Mutating a nanobody against a bacterial DUF3127 protein

The starting design was a nanobody of 122 residues, modelled against the strands and adjoining loops of a bacterial DUF3127 domain-containing protein. All structures and outcomes described here were computed, and none was measured in a laboratory. Numbering runs sequentially along each chain and follows no antibody scheme.

Target sequence: MSQFSSIIEVLAVENEERTSKRTGNKFTHFAARCVLRNDKNEVVTVGTLRSDQIIPELRDQVKTGLFAATFSLRVADWGDSKGDIVSVLTGFTPAAARVPQQPKAAA

Starting design: EVQLVESGGGLVQPGGSLRLSCAASGFTLDNNTMGWFRQAPGQEREFVALILWSNGATDYEDSAKGRFTISRDNAKNTVYLQMNSLKPEDTGVYFCAALILDLETGEIKHYWGQGTQVTVSS

Backbone model:
């Protein structure tokens, strides 16, 4: 089973129904704006978690905060990422009860 | 206390440019995120752009990519939003935000300025 964990900080969540101006069909817009942290809980960069990078059951549960998140790899089978290996969020829990101590910089 | 003061809004024709500024004080900026959100009348406040203070990494909502640039000036504790190729759809009140993680609770505290109006019309 190929899973890995990471600490993510969710800054903002966009989860709303939209209507296509071209077709009139409804669709769900999902984007979670995140800060990515490494295994030592150090800030690395920012990025966006989109609807094809989270299992559908979790989309309504994503909220702002610090989380210990579990990811699995898959190959995207549609959209602009078709054929790409992508990480998919499959679980997360609040991380507030544990605050890893950041290592000091080497003198 | 956290204080965020925006400036630089105004009326501009489509295709024009504006540069918004946000002076920040009252908190330590390291490891925190600053950003811009906008709100049009009758709509929810929408994400526009964010920047990590520590290393300058950025993210943008899709329609802003290639037109807007968020930046920072560490010496002035100021965040900027350069908005080019403005469209009527960009009209709204732009809010500077400080997004501050409380490591003990894991909550993101959102601090907002009073907003600056941007109007794009002919």
């Amino acid at each position: 089973m190929s899973q890995f964990s990471s600490i993510i900080e969710v800054l903002a969540v966009e989860n709303e129904e939209r209507t296509s101006k071209r077709t009139g069909n409804k669709f769900t817009h999902f984007a979670a704006r995140c800060v990515l942290r490494n295994d030592k809980n150090e800030v690395v960069t920012v990025g966006t978690l989109r609807s094809d990078q989270i299992i559908p059951e979790l989309r309504d549960q994503v909220k702002t905060g610090l989380f210990a998140a579990t990811f699995s790899l898959r190959v995207a089978d549609w959209g602009d990422s078709k054929g790409d290996i992508v990480s998919v969020l499959t679980g997360f829990t609040p991380a507030a009860a544990r605050v890893p101590q950041q290592p000091k910089a080497a003198a | 206390e956290v204080q965020l003061v925006e400036s630089g809004g105004g009326l501009v024709q489509p295709g024009g440019s504006l540069r918004l500024s946000c002076a920040a004080s009252g908190f330590t900026l390291d490891n925190n995120t600053m950003g811009w959100f906008r709100q049009a009348p009758g709509q929810e406040r929408e994400f526009v752009a964010l920047i990590l203070w520590s290393n300058g990494a950025t993210d943008y909502e899709d329609s802003a990519k290639g037109r807007f640039t968020i930046s920072r000036d560490n010496a002035k504790n100021t965040v900027y939003l350069q908005m080019n190729s403005l469209k009527p759809e960009d009209t709204g009140v732009y809010f500077c935000a400080a997004l501050i993680l409380d490591l003990e609770t894991g909550e993101i505290k959102h601090y907002w300025g009073q907003g600056t109006q941007v109007t794009v019309s002919s």

The binder's CDR2 loop covered a largely nonpolar patch, with Leu52 on target Val35, Val43, Thr45 and Val46. Binder Thr33, Leu99 and Ile108 gathered around target Leu11, while binder Asp59 and Asp62 formed salt bridges with target Arg33 and Arg50, respectively. Each round applied mutations to the best design so far, called the reference.

In round 1, L52Y+N55F+L99M was annotated as strongly reducing predicted affinity. Binder Leu52 had lain on the valine patch, Asn55 had hydrogen-bonded to the backbone of target Val44, and Leu99 had touched target Leu11. Phenylalanine cannot make that hydrogen bond, and the new rings may have crowded the patch, but the variant had no reliable pose in which to check.

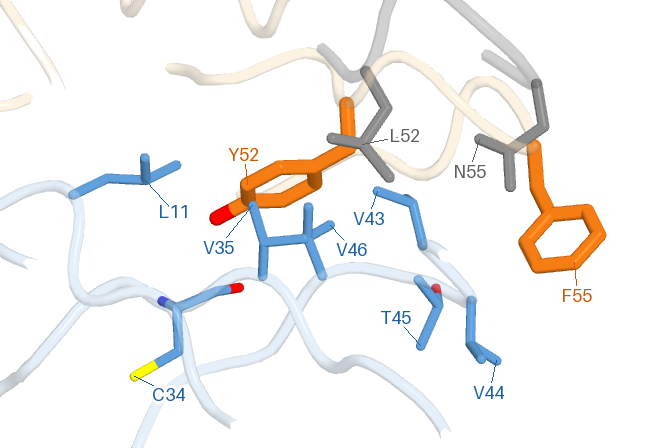
L52Y and N55F are laid onto the reference pose near target Val35, Val43 and Val44, with old side chains gray, new ones orange and target residues blue. These views use one predicted model apiece and draw its polar contacts as dashes; a bond that most other predictions lack is treated as absent in the text.

In round 2, D59R+E104W+I108N seemed highly unfavorable to modelled binding. Binder Asp59 had paired with target Arg33 and hydrogen-bonded to Thr48, so arginine plausibly turned attraction into repulsion. Binder Ile108 had rested on target Glu9, Leu11, Thr64 and Gly65, whereas Glu104 had no regular partner. The new contacts could not be established.

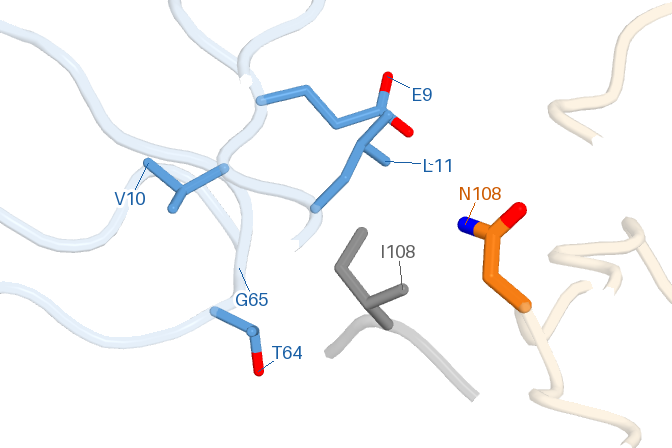
I108N is overlaid on the reference pose beside target Glu9, Leu11 and Thr64.

Round 3 flagged E107R for a possible loss of predicted affinity. Binder Glu107 had made no lasting contact with the target, and the variant could not be placed with confidence. The contacts did not explain the cost of this charge reversal.

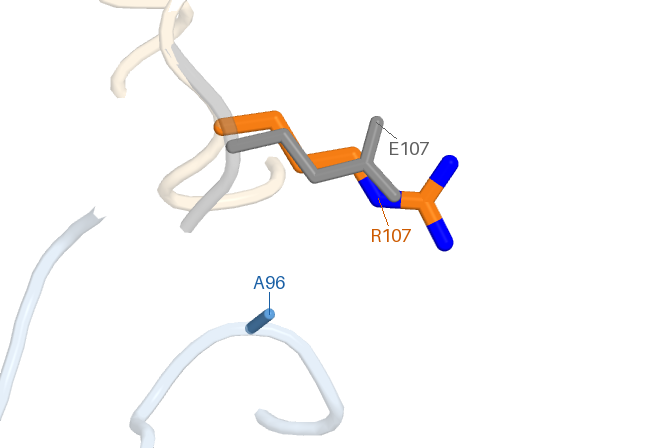
E107R is shown with target Ala96.

In round 4, N31Y+G106M+I108D was computed against the reference and came out negative for binding. Binder Asn31 had only grazed target Val43, but Gly106 had shared a backbone hydrogen bond with target Leu66. No dependable pose emerged. Replacing glycine may have restricted the loop, and binder Asp108 may have been repelled by target Glu9.

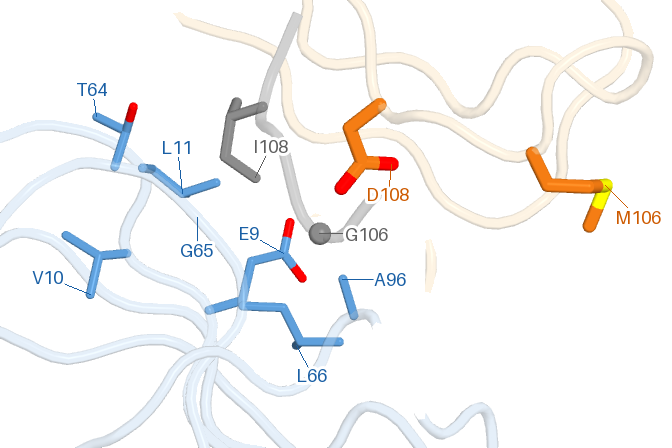
I108D and G106M are laid onto the reference pose near target Glu9, Leu11 and Leu66.

Round 5 predicted that, should the binder carry N31V+L52V+A57Y, its affinity would fall. Besides altering the lightly engaged Asn31, these mutations shortened binder Leu52 over the valine patch and put a large ring where Ala57 had met target Thr45. Crowding there was a possible cause, although the variant's placement was uncertain.

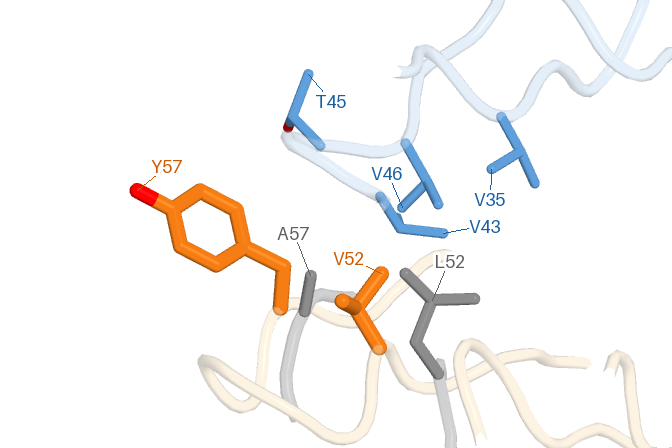
L52V and A57Y appear with target Val35, Val43, Thr45 and Val46.

Round 6 suggested that T33V+L99I+I108T might render the binder less potent in predicted binding. All three original side chains had touched target Leu11, and reshaping them together may have loosened the fit around it. The variant gave no trustworthy pose, and no single mutation could be blamed.

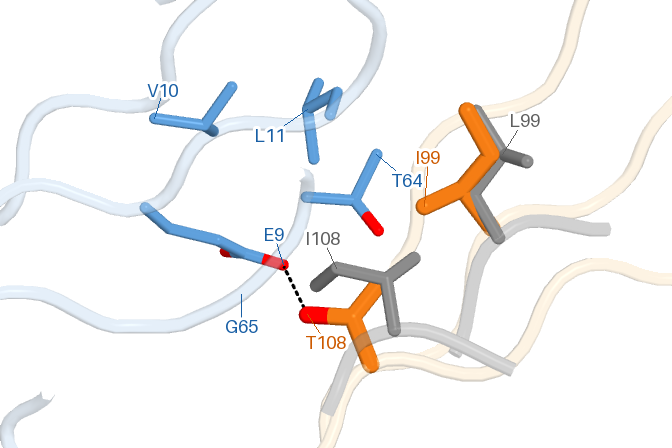
I108T and L99I are shown near target Glu9, Leu11 and Thr64.

In round 7, L52V alone was annotated as roughly neutral for predicted affinity. The shorter binder side chain kept target Val43 but no longer reached Val35, Thr45 or Val46, and binder Asn55 lost its hydrogen bond to target Val44. This tolerance suggested that the loss in round 5 involved the other mutations. The starting design remained the reference.

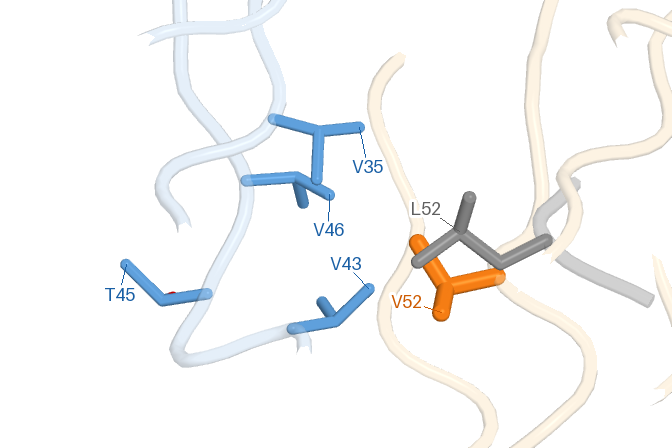
L52V is shown among target Val35, Val43, Thr45 and Val46.

In round 8, T33L+L52D+L99F appeared unfavorable to computed binding. Binder Asp52 would have brought a charge onto the valine patch, where shedding its water would be costly. Binder Leu33 and Phe99 also added bulk where smaller residues had met target Leu11. Without a settled pose, either explanation remained an inference.

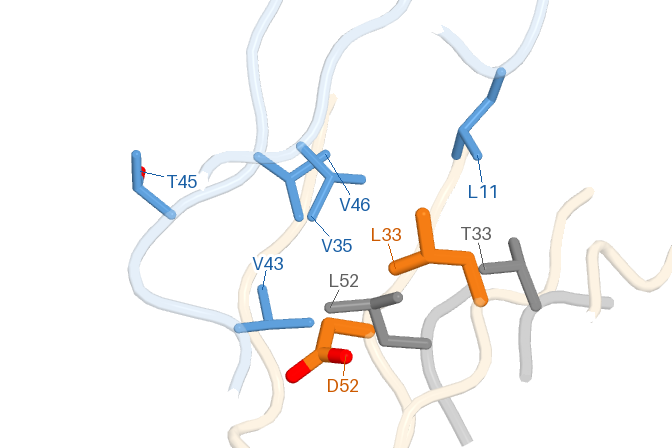
L52D and T33L appear with target Leu11, Val35, Val43 and Val46.

Round 9 flagged D59W+I108M+H110E for a possible large loss of predicted affinity. Tryptophan could not reproduce the salt bridge from binder Asp59 to target Arg33. A charged glutamate could not donate a hydrogen bond to the backbone of target Leu11, the partner of binder His110, and methionine changed the shape at position 108. The variant's own contacts were unresolved.

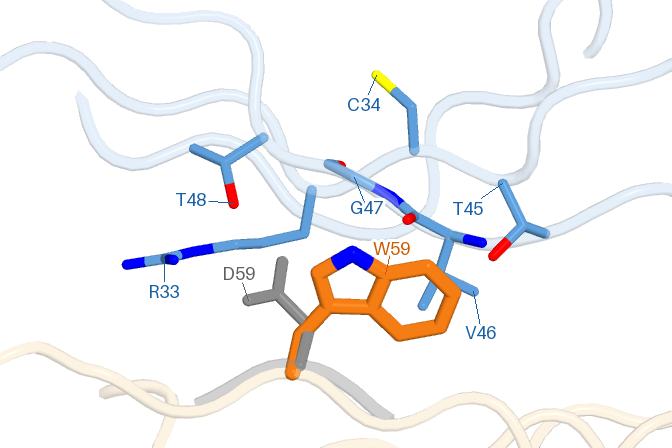
D59W is overlaid on the reference pose beside target Arg33, Val46 and Thr48.

In round 10, the computed outcome of A57G+L103F+I108L was about flat for binding. Binder Phe103 gained contact with target Arg37, but Gly57 gave up target Thr45 and only brushed Val46, while binder Leu108 kept just Leu11 and Thr64 of the target. Binder His110 also lost its hydrogen bond. Gains and losses may have cancelled, and the mutations were not kept.

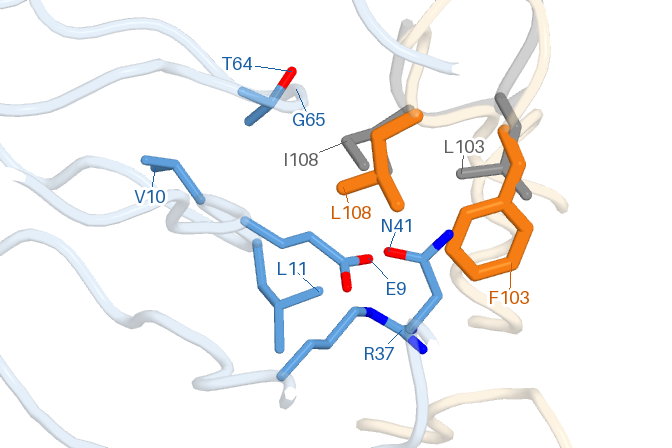
I108L and L103F are shown with target Leu11, Arg37 and Thr64.

In round 11, a binder carrying T33V+E107K+I108P was expected to lose affinity. Binder Thr33 and Ile108 had both touched target Leu11, while Glu107 had no steady partner. Proline restricts the backbone and may have distorted CDR3, although no convincing pose was available to show it.

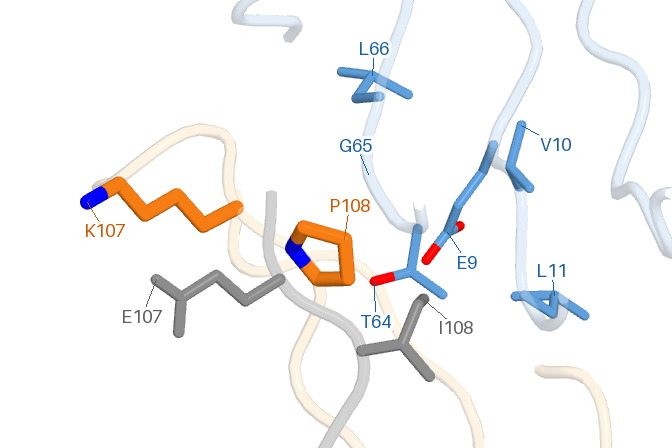
I108P and E107K appear near target Glu9, Leu11 and Gly65.

Round 12 indicated that T33M+G106W+I108H might make the binder far less potent in modelled binding. Every mutation added bulk, either beside target Leu11 or where binder Gly106 had approached the backbone of target Leu66. Overfilling was a plausible cause, but the variant could not be positioned reliably.

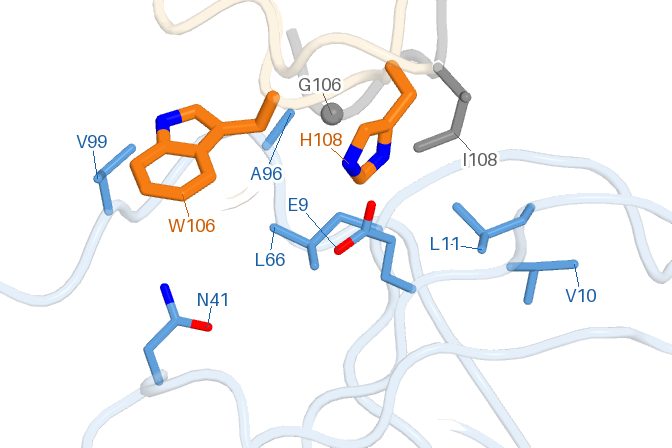
I108H and G106W are laid onto the reference pose near target Glu9, Leu11 and Leu66.

In round 13, S54R+E107R+I108T was annotated as enhancing predicted affinity, and it became the reference. Binder Ser54 had scarcely reached target Val43, whereas Arg54 lay against target Glu42 and formed a salt bridge with it. Binder Thr108 exchanged isoleucine's packing for a hydrogen bond to target Glu9 and another, through its backbone, to target Thr64. A hydroxyl suits a neighboring carboxylate because it can donate such a bond.

Binder Arg107 only skimmed target Gly65, and binder Asn31 gained hydrogen bonds to the backbone of target Asn41 and Val43. Since E107R alone had fared worse, the gain probably depended on its companions, whose contributions were not separated.

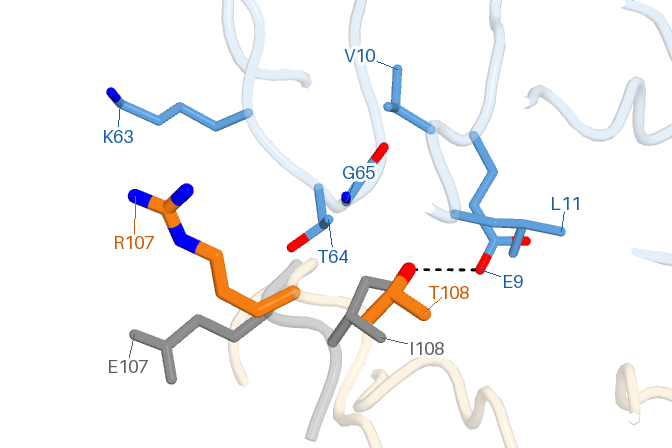
I108T and E107R are shown with target Glu9, Thr64 and Gly65.

In round 14, N55H+L101Q+T108N seemed very unfavorable to predicted binding when placed in the new reference. Binder Asn55 had bonded to target Val44, Leu101 had leaned on target Glu9, Arg37 and Leu66, and Thr108 had bonded to target Glu9 and Thr64. The replacements can all form hydrogen bonds, but perhaps lacked the required shapes. Their arrangement remained uncertain.

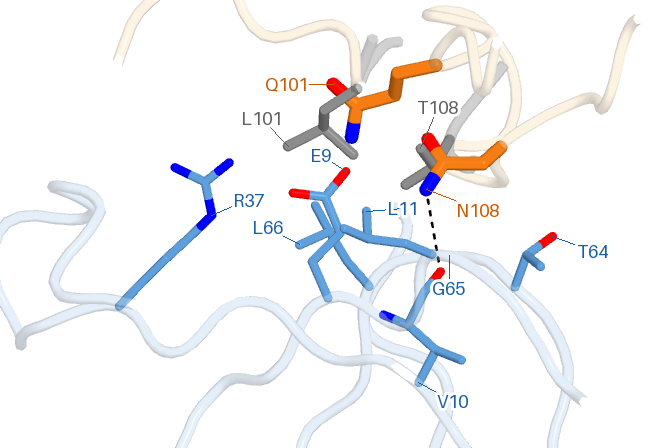
T108N and L101Q appear beside target Glu9, Arg37 and Leu66.

Round 15 flagged T33V alone for a possible steep loss of predicted affinity. Binder Thr33 had touched target Leu11, and valine merely replaced its hydroxyl with a methyl group, yet no reliable pose resulted. The old contact did not account for so large an effect.

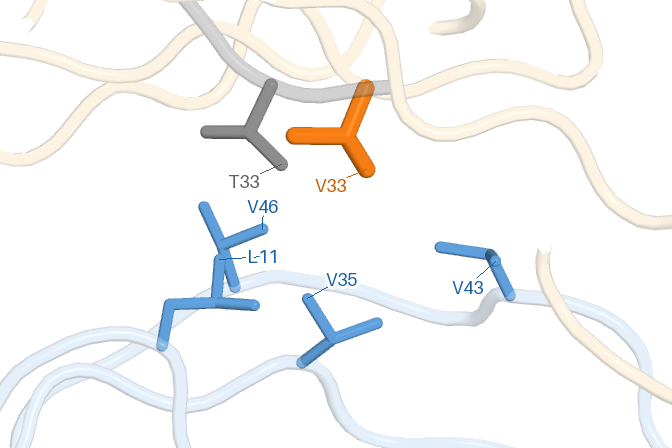
T33V is shown with target Leu11, Val35, Val43 and Val46.

In round 16, T33V+L52V+K109Y was computed as positive for binding and became the reference. The pose shifted, and binder residue 33 left target Leu11 for Val35, Val43 and Val46, nonpolar surroundings well suited to valine. Binder Val52 kept target Val43, Thr45 and Val46 but released Val35, and binder Leu50 gained target Leu11. Binder Phe37 lost target Ala12, and Arg54 stopped packing against target Glu42.

The smaller residue 52 may have made room for Val33, which would explain why a damaging mutation and a neutral one fared better in company. Binder position 109 had no steady contact before or after, but an indirect role for tyrosine could not be excluded.

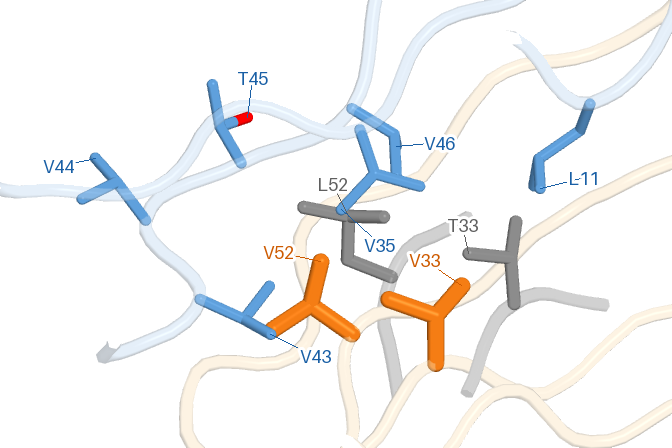
L52V and T33V appear with target Val35, Val43, Thr45 and Val46.

Round 17 predicted that, should the binder carry T58I+T108N+Y111L, its affinity would fall sharply. Binder Asn108 still hydrogen-bonded to target Glu9 but lacked the packing that threonine had by then acquired there. Binder residue 58 still grazed target Val46, and residue 111 remained without a partner. The pose shifted, and binder Asp62 lost a salt bridge to target Arg33 while Leu101 left target Val43. These wider changes may have contributed, and the reference was retained.

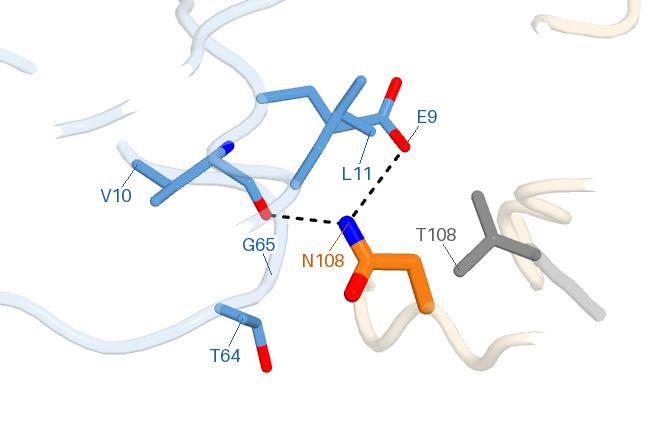
T108N is shown near target Glu9 and Thr64, with the old binder laid onto the new pose.

Round 18 suggested that L99I might render the binder more potent in predicted binding, and the mutation was kept. In the reference, binder Leu99 had lain against target Glu9. Isoleucine, which branches closer to the backbone, met target Leu11 instead. This hydrophobic pairing probably outweighed the lost contact between binder Leu101 and target Asn41.

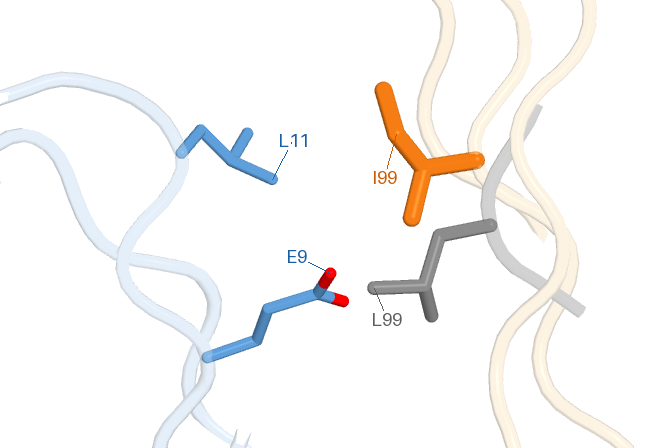
L99I is shown with target Glu9 and Leu11.

The best design overall carried T33V+L52V+S54R+L99I+E107R+I108T+K109Y. It was predicted to bind far better than the starting design, and its interface was modelled with confidence.

Final design: EVQLVESGGGLVQPGGSLRLSCAASGFTLDNNVMGWFRQAPGQEREFVALIVWRNGATDYEDSAKGRFTISRDNAKNTVYLQMNSLKPEDTGVYFCAAIILDLETGRTYHYWGQGTQVTVSS

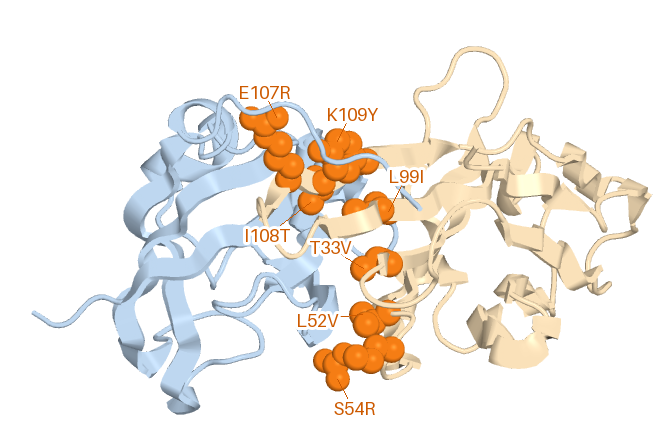
The whole final complex is shown with the target pale blue, the binder pale orange and the side chains that differ from the start as orange spheres.

The predictions favored compact aliphatic side chains over the target's nonpolar center: binder Val33 and Val52 on the patch around target Val43 and Val46, and binder Leu50 and Ile99 on target Leu11. These choices depended on context. Val33 was accepted only alongside L52V and K109Y, and Ile99, the only gain isolated by a single mutation, had earlier belonged to a losing combination.

Around that center, the predictions favored matched polar partners. Binder Asp62 paired with target Arg33 and Arg50, and Asp59 hydrogen-bonded to target Thr48. Binder Thr108 and His110 bonded to target Glu9, while Asn31 and Asn55 held the target backbone at Asn41, Val43 and Val44. Binder Arg54 was retained, although its salt bridge was not among the final contacts.

The predictions disfavored combinations that removed the acid at binder position 59, put a charge or aromatic ring at 52, replaced Asn55, enlarged Gly106 or placed asparagine at 108. Each of these was tried only with other mutations, so the warnings apply most firmly to the combinations tested.